What Makes a Binder Better Against the Exodeoxyribonuclease 7 Small Subunit

Let us begin with the surface that the binder covers. It is a stretch of helical protein, mostly greasy, with a few polar and charged residues set among the oily ones. The target is the exodeoxyribonuclease 7 small subunit from unclassified Planctomycetota, and the small subunit is known as the partner of a larger subunit in a DNA-degrading enzyme. The binder is an antibody Fv, a heavy chain (H:) paired with a light chain (L:). Everything here, structures and outcomes alike, is a computed prediction of how binding changes, not a measurement.

Target: MADNNISSLSFEQAIKKLTDIVGKIENGQISLEQSLAQYEQGMELIKHCRAILQKAEKKIEEISKEKEK
Starting design, both chains: VH: QVQLQESGPGLVKPSETLSLTCTVSGYSNILFRIWGWIRQPPGKGLEWIGSITALEGTYYNPSLKTRVTISVDTSKNQFSLKLSSVTAADTAVYYCARDNKSILLALLLGGIAFGIWGQGTMVTVSS VL: QSALTQPPSASGSPGQSVTISCTGTSSDIGGYGYVSWYQQHPGKAPKLMIYEVSKRPSGVPDRFSGSKSGNTASLTVSGLQAEDEADYYCSSDESPFVPVFGGGTKLTVL

Backbone model:
């Protein structure tokens, strides 16, 4: 199941965990079932990373609008 | 060491279906990568045909989309190309290739970069 | 969508530097689109030389370098050698997972 602490990870921490997951899958030492479980956790990490990036994009947009005024 | 090998008929008659298979060796986790087909007409440049991820779907060149099917057979460690209704314009060397990133990193970072290629197979469309 | 434009040819003498351009649009190179470069010798499959604009796969010499500015990407080959004579193709995604290739540049070593 997804790690319930994913939402607390920084962008950099999430990237590190995602890289570790990729390594496990590519290593070939875990079963297909285990690889699919790692993939699912990876998808949750990607979702978290995208949310952080979207929040940053909104902040940059706000700063740009202030400068226009 | 990961290797890709194209196979299929080298000669196809006009209006028929071109069918090629790429066999993957030295890599067993075909589900977790992006696999592509690229072609090159004699003396011309490279043209991306399409890509498949078994977990996230198939992507096709818009100019070929109505004639192209790409599929994967995980049990045989293979993926395949079918191009229907061929004409002389489909004469080319056909390559299979693997993106250099795992599907997870590709979904996050974007950008297709084919790091491993088959040797290519010439397909001629002629009566 | 947009095509990537490369000069049809480029040339240099051994030991010199040559830069090959690849011009796209704000939808690919000029936006978030990464750029990759492929080398192809006659009768051979393409080989990935640069990905993510400037990164080299293992085994590619550091005399191959990549960059981008605005809508234009560049491949620079320094210390030019005879075996660098080949066709070079750029690529960038015009939308997610939809790559497009440039028309190719024939690099001649004089």
């Amino acid at each position: 199941m997804a790690d319930n602490n994913i939402s607390s990870l920084s962008f950099e921490q999430a990237i590190k965990k995602l890289t570790d997951i990729v390594g496990k899958i590519e290593n070939g030492q875990i079963s297909l079932e285990q690889s699919l479980a790692q993939y699912e956790q990876g998808m949750e990490l990607i979702k978290h990373c995208r949310a952080i990036l979207q929040k940053a994009e909104k902040k940059i947009e706000e700063i740009s609008k202030e400068k226009e005024k | 060491q990961v290797q890709l090998q194209e196979s299929g008929p080298g000669l196809v008659k006009p209006s028929e279906t071109l069918s090629l298979t790429c066999t993957v060796s030295g890599y067993s986790n075909i589900l977790f990568r992006i696999w592509g087909w690229i072609r090159q007409p004699p003396g011309k440049g490279l043209e991306w045909i399409g890509s498949i991820t078994a977990l996230e779907g198939t992507y096709y060149n818009p100019s070929l989309k109505t004639r192209v099917t790409i599929s994967v057979d995980t049990s045989k460690n293979q993926f395949s190309l079918k191009l229907s209704s061929v004409t002389a314009a489909d004469t080319a060397v056909y390559y299979c290739a693997r993106d250099n990133k795992s599907i997870l990193l590709a979904l996050l970072l974007g950008g297709i970069a084919f790091g491993i290629w088959g040797q290519g197979t010439m397909v001629t469309v002629s009566s | 969508q947009s095509a990537l434009t490369q000069p049809p040819s480029a040339s240099g003498s051994p030991g010199q530097s040559v830069t090959i351009s690849c011009t796209g649009t704000s939808s690919d190179i000029g936006g978030y689109g990464y750029v990759s470069w492929y080398q192809q010798h006659p009768g051979k499959a393409p080989k990935l030389m640069i990905y993510e604009v400037s990164k080299r796969p293992s085994g590619v010499p550091d005399r191959f370098s990549g960059s981008k500015s605005g809508n234009t990407a560049s491949l620079t080959v320094s210390g030019l050698q005879a075996e660098d004579e080949a066709d070079y193709y750029c690529s960038s995604d015009e939308s997610p997972f939809v790559p497009v290739f440039g028309g190719g540049t024939k690099l001649t070593v004089l």

Residues are numbered sequentially along each chain, not by an antibody scheme. The greasy part of the target's surface includes I15, L18, I21, V22, I25, L32, L36, M43 and I46. Y39 sits among them, E26 brings a negative charge and R50 a positive one. In the starting model the heavy chain makes the contacts. H:R33 forms a salt bridge with target E26, H:L104 packs into the greasy patch, and H:F32 and H:L55 lie against target Y39. Each mutant below starts from the best design so far.

Problem: Take H:T53S in CDR-H2 together with L:G30R in CDR-L1. Does this pair of changes leave the binder holding the target better or worse than the best design so far?

Solution: Better, by prediction, and the pair is carried forward. Yet neither position has a steady contact with the target, before or after, and H:S102 even loses its packing on target V22. The contacts do not explain the gain, and the two changes cannot be told apart.

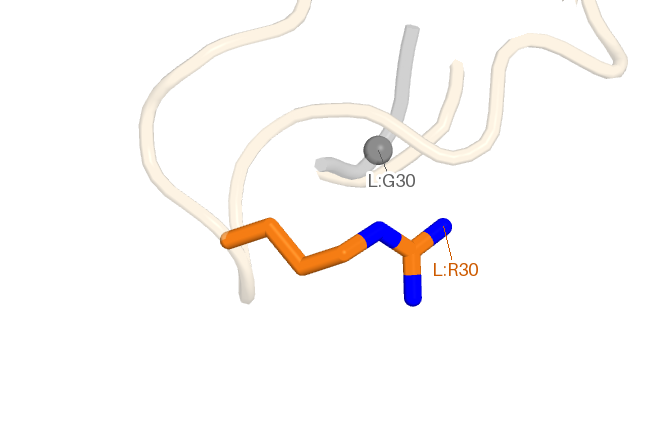
L:G30R, with the old side chain in gray and the new one in orange, the old binder laid onto the new pose; any target residue would be blue, but none is close enough to be drawn. Throughout, dashed lines are the polar contacts of just the one model drawn; the description keeps to bonds found in a majority of the models.

Problem: Now H:R33P in CDR-H1 comes with H:L55N in CDR-H2. Does this mutant stick better to the target?

Solution: No, binding is predicted to be far worse, and the best design so far stays as it was. H:R33 held target E26 by a salt bridge, and H:L55 packed on target Y39. Proline carries no charge and asparagine is polar, so both contacts probably suffer. The model settles on no trustworthy placement for the mutant, however, so the blame cannot be divided.

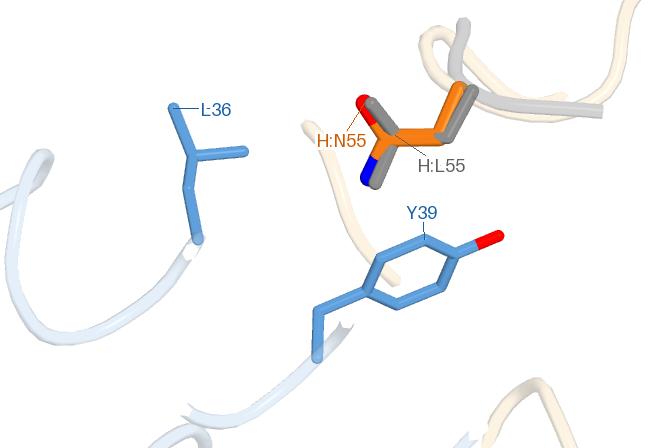
H:L55N, with the mutant laid onto the earlier design's pose, beside target L36 and Y39.

Problem: Consider H:R33G by itself. Should we expect it to leave binding intact, or to change it?

Solution: Change it, much for the worse, according to the prediction; the change is dropped. Glycine has no side chain with which to reach target E26. Another arginine, H:R98, takes up a salt bridge with E26, while H:Y27 loses its hydrogen bond there. New packing also appears, from H:S102 on target V22 and H:L108 on target C49. None of this rescues the mutant, which suggests that a charge at position 33 itself matters.

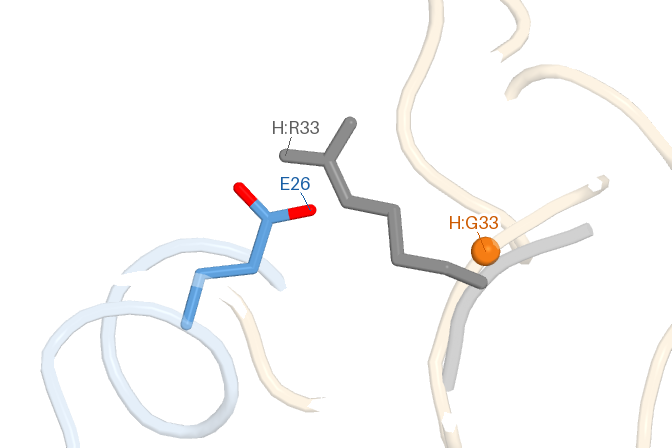
H:R33G beside target E26.

Problem: Imagine a binder that differs from the best design so far only by H:S102A, in CDR-H3. How would its affinity compare?

Solution: Higher, the model predicts, and the change is kept. H:S102 made only marginal contact with target V22 and E26. H:A102 packs on E26, and H:L107 gains packing on target I46. Alanine is small and lacks serine's polar hydroxyl, which may suit a tight, largely greasy setting.

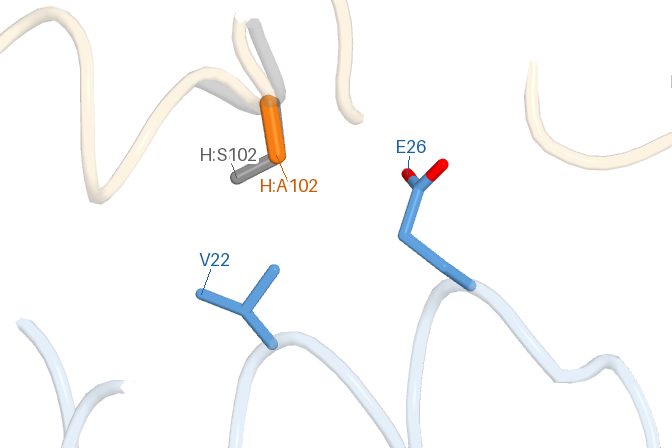
H:S102A beside target V22 and E26.

Problem: H:R33P returns, this time with H:L107I in CDR-H3. Will the target be bound less tightly?

Solution: Yes, far less tightly, by prediction, so the best design so far stands. The salt bridge from H:R33 to target E26 is again at stake, and proline cannot supply the charge. H:L107 packed on target M43 and I46, and its backbone made a hydrogen bond to target R50. With no reliable pose for the mutant, we cannot say what isoleucine does there.

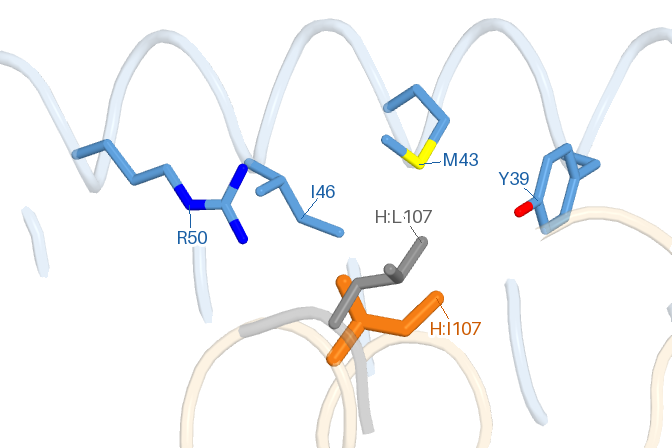
H:L107I beside target Y39, M43, I46 and R50.

Problem: H:I112F lies in CDR-H3 too. Does it leave the binder holding the target better or worse?

Solution: Worse, in the prediction, and it is not carried forward. Neither I112 nor F112 has a steady contact with the target. Elsewhere H:E56 gains packing on target Y39, while H:L107 loses its packing on target I46. Perhaps the larger aromatic ring disturbs the loop from within, but the contacts alone do not settle it.

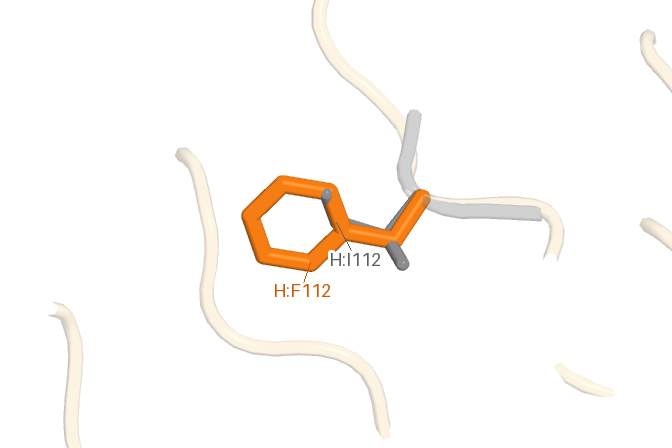
H:I112F, with no target residue close enough to be drawn.

Problem: What of H:L55Y in CDR-H2, made alone? Does it make the binder stick better?

Solution: No, binding is expected to be worse, and leucine stays. H:L55 packs on target L36 and Y39, and H:Y55 packs on the same two residues. The other recorded difference is that H:L107 loses its packing on target I46. Tyrosine is bulkier and more polar than leucine, so it may simply fit this greasy spot less well.

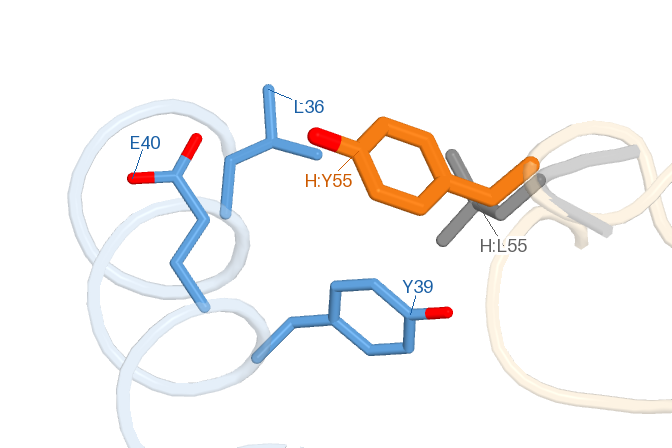
H:L55Y beside target L36, Y39 and E40.

Problem: Turn to the middle of CDR-H3 and make H:L104R. Is binding left intact, or changed?

Solution: Changed, and greatly for the worse, the computation says; the best design so far is unaltered. H:L104 packs on target L18, V22, Y39, G42, M43 and I46, a mostly oily pocket. Arginine would bring a positive charge into it, which is a likely reason for the failure. No dependable pose emerges to show where the new side chain goes.

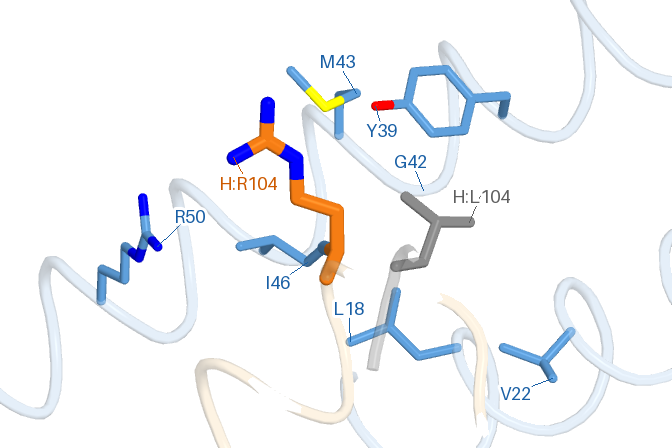
H:L104R beside target L18, V22, Y39, G42, M43, I46 and R50.

Problem: Suppose the binder differs from the best design so far by H:L55I and H:L104T. How would its affinity compare?

Solution: Much lower, by prediction, and neither change is kept. H:L55 packed on target L36 and Y39, while H:L104 filled the greasy pocket around L18, V22 and M43. Threonine is smaller and more polar than leucine, so it probably fills that pocket poorly. The mutant's placement is not reliable, though, and isoleucine at 55 is never judged apart from its partner.

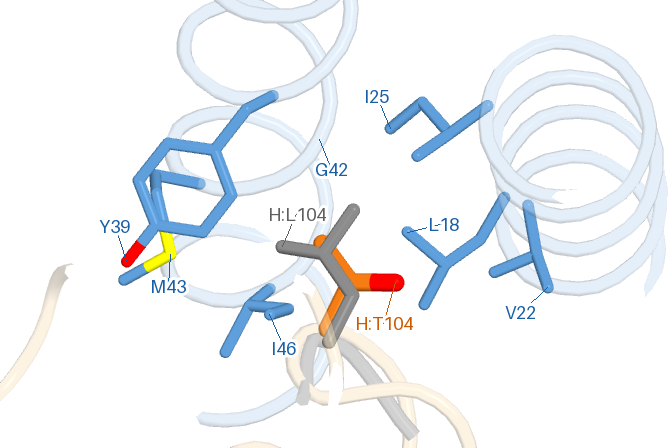
H:L104T beside target L18, V22, I25, Y39, G42, M43 and I46.

Problem: H:Y27A in CDR-H1 is joined by H:I103L in CDR-H3. Will the target be bound less tightly?

Solution: No, more tightly, the model predicts, and both changes are carried forward. H:Y27 had a hydrogen bond to target E26 and packed on it; H:A27 has no steady contact. H:L103 packs on target Y39 just as H:I103 did, and H:L107 loses its packing on target I46. On contacts alone this looks like a loss, so the gain is unexplained, and neither change can claim it.

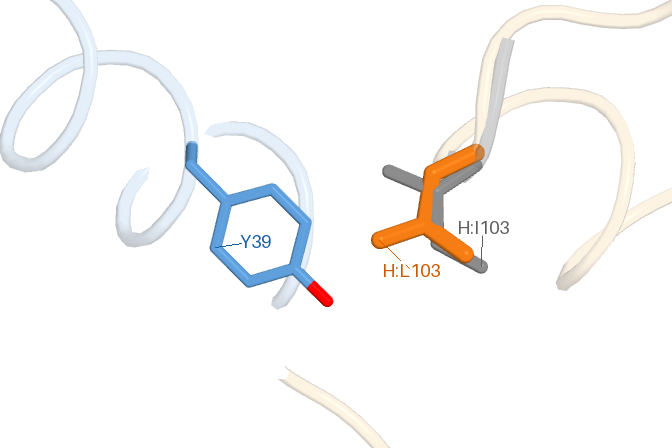
H:I103L beside target Y39.

Problem: Next comes H:L105Y in CDR-H3. Does it leave the binder holding the target better or worse?

Solution: Neither; predicted binding looks about equal, and the best design so far keeps its leucine. H:L105 packs on target V22, and H:Y105 does the same. A large aromatic side chain apparently can stand in for leucine here, perhaps because both offer V22 a greasy surface.

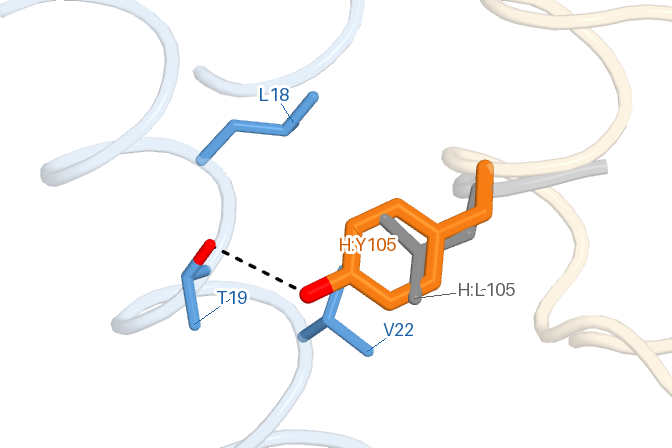
H:L105Y beside target L18, T19 and V22.

Problem: The same position now becomes H:L105T, alongside L:D93L in CDR-L3. Does the binder stick better?

Solution: No, predicted binding stays roughly where it was, and the pair is not adopted. H:L105 packs on target V22, whereas the smaller H:T105 only grazes it. L:93 has no steady contact with the target as either aspartate or leucine. The V22 contact may therefore add little, although an offsetting effect from the light chain cannot be excluded.

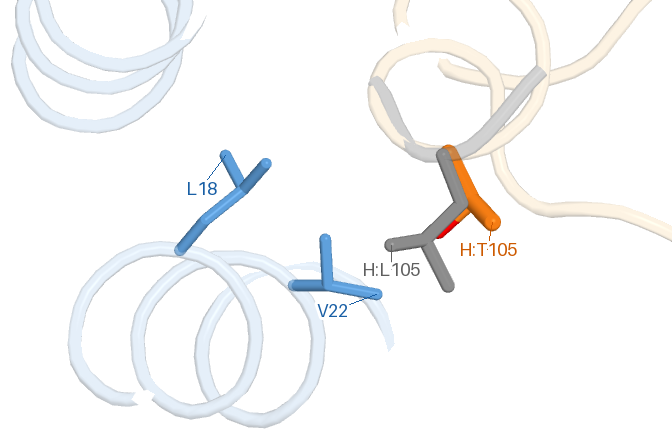
H:L105T beside target L18 and V22.

Problem: Put H:L104F and H:L107K together in CDR-H3. Is binding left intact, or changed?

Solution: Changed, far for the worse, in the prediction, and both leucines remain. H:L104 fills the greasy pocket; H:L107 packs on target M43, and its backbone hydrogen-bonds to target R50. Lysine would set a positive charge near the positive R50, and phenylalanine is bulkier than leucine, so either may hurt. Without a trustworthy pose, the two stay entangled.

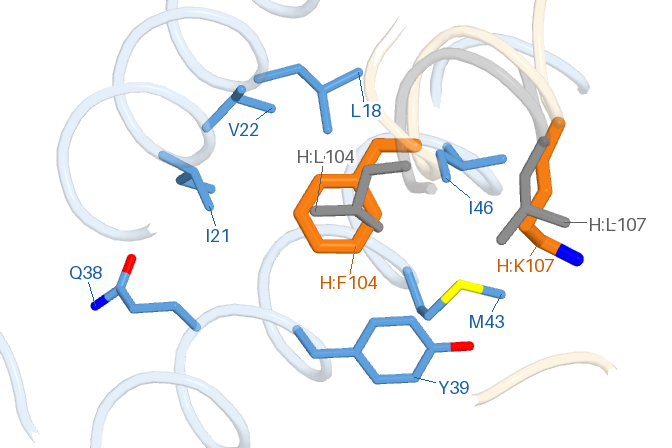
H:L104F and H:L107K beside target L18, I21, V22, Q38, Y39, M43 and I46.

Problem: Imagine a binder with H:L105V and H:L108I, both in CDR-H3. How would its affinity compare with the best design so far?

Solution: Lower, by prediction, so the changes are set aside. H:V105 still packs on target V22, as leucine did. H:I108 keeps the packing on target I46 and adds L18. The listed contacts are no poorer, so they do not explain the drop, and which change is responsible stays open.

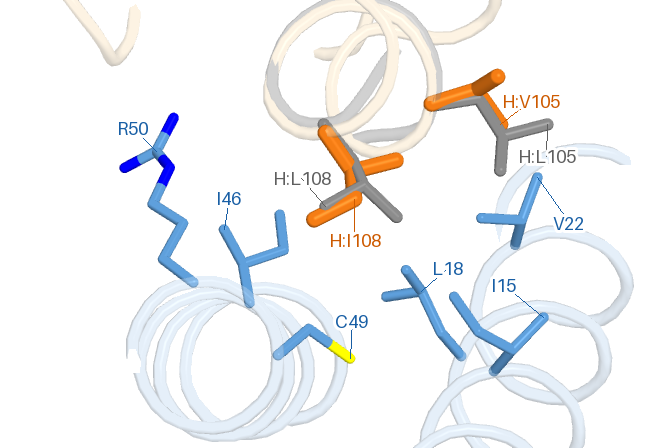
H:L108I and H:L105V beside target I15, L18, V22, I46, C49 and R50.

Problem: Finally, H:L55A in CDR-H2 is paired with H:A102S in CDR-H3. Will the target be bound less tightly?

Solution: Yes, far less tightly, the model predicts, and the best design so far stands. H:A55 keeps target Y39 but loses L36, as might be expected of a shorter side chain. H:S102 packs on target V22 instead of E26, and H:L108 gains packing on C49. The reverse change, S102A, helped by itself earlier, so both halves may contribute here.

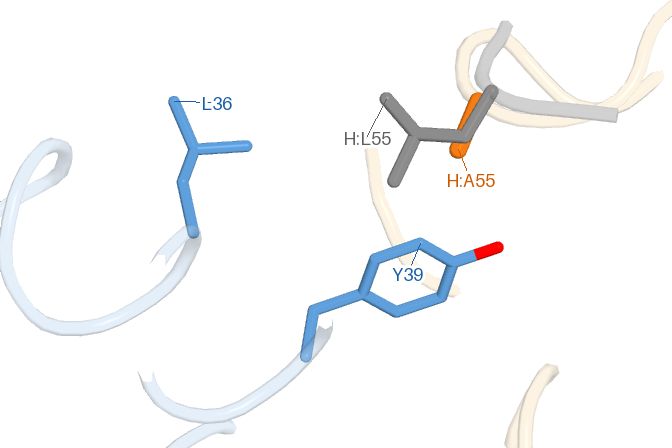
H:L55A beside target L36 and Y39.

The overall best design therefore carries H:T53S, L:G30R, H:S102A, H:Y27A and H:I103L, and its predicted binding is far better than that of the start.

Final design, both chains: VH: QVQLQESGPGLVKPSETLSLTCTVSGASNILFRIWGWIRQPPGKGLEWIGSISALEGTYYNPSLKTRVTISVDTSKNQFSLKLSSVTAADTAVYYCARDNKALLLALLLGGIAFGIWGQGTMVTVSS VL: QSALTQPPSASGSPGQSVTISCTGTSSDIRGYGYVSWYQQHPGKAPKLMIYEVSKRPSGVPDRFSGSKSGNTASLTVSGLQAEDEADYYCSSDESPFVPVFGGGTKLTVL

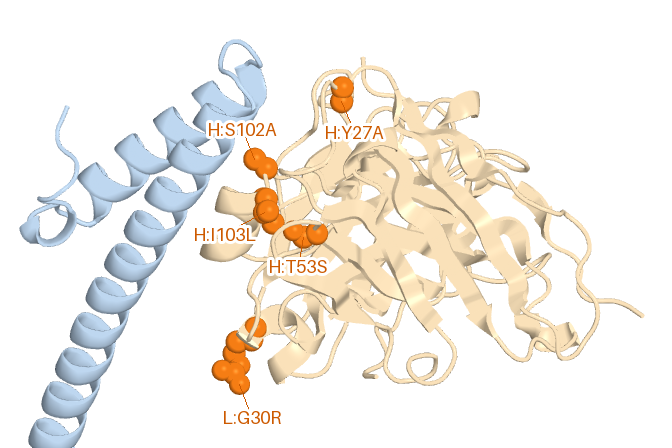
The whole final complex, target pale blue and binder pale orange, with the side chains that differ from the start as orange spheres.

What, then, does this target want from a binder? The predictions favor an arginine at H:33 to answer target E26: glycine alone is costly there, and proline fails in both pairings. They favor leucine at H:104, in the pocket lined by L18, V22, Y39, G42, M43 and I46. Arginine alone fails badly there, and threonine and phenylalanine fail in company. Leucine also looks best at H:55, against L36 and Y39; tyrosine alone is worse, and asparagine, isoleucine and alanine appear only in losing pairs.

At H:102, small alanine is favored over serine. H:105 is more forgiving: tyrosine matches leucine, threonine holds level with a partner, and valine falls only alongside another change. H:L107 and H:L108 touch the greasy end of the site, but their replacements were never tested alone, so leucine is merely the safer choice. H:F32 and H:E56 also contact the target and were never varied. The tyrosine at H:27 seems dispensable, at least when H:103 becomes leucine.

The things to avoid are losing the charge that faces E26, putting charge or polarity into the greasy pocket, and assuming that a residue without contacts is free to change, as H:I112F warns.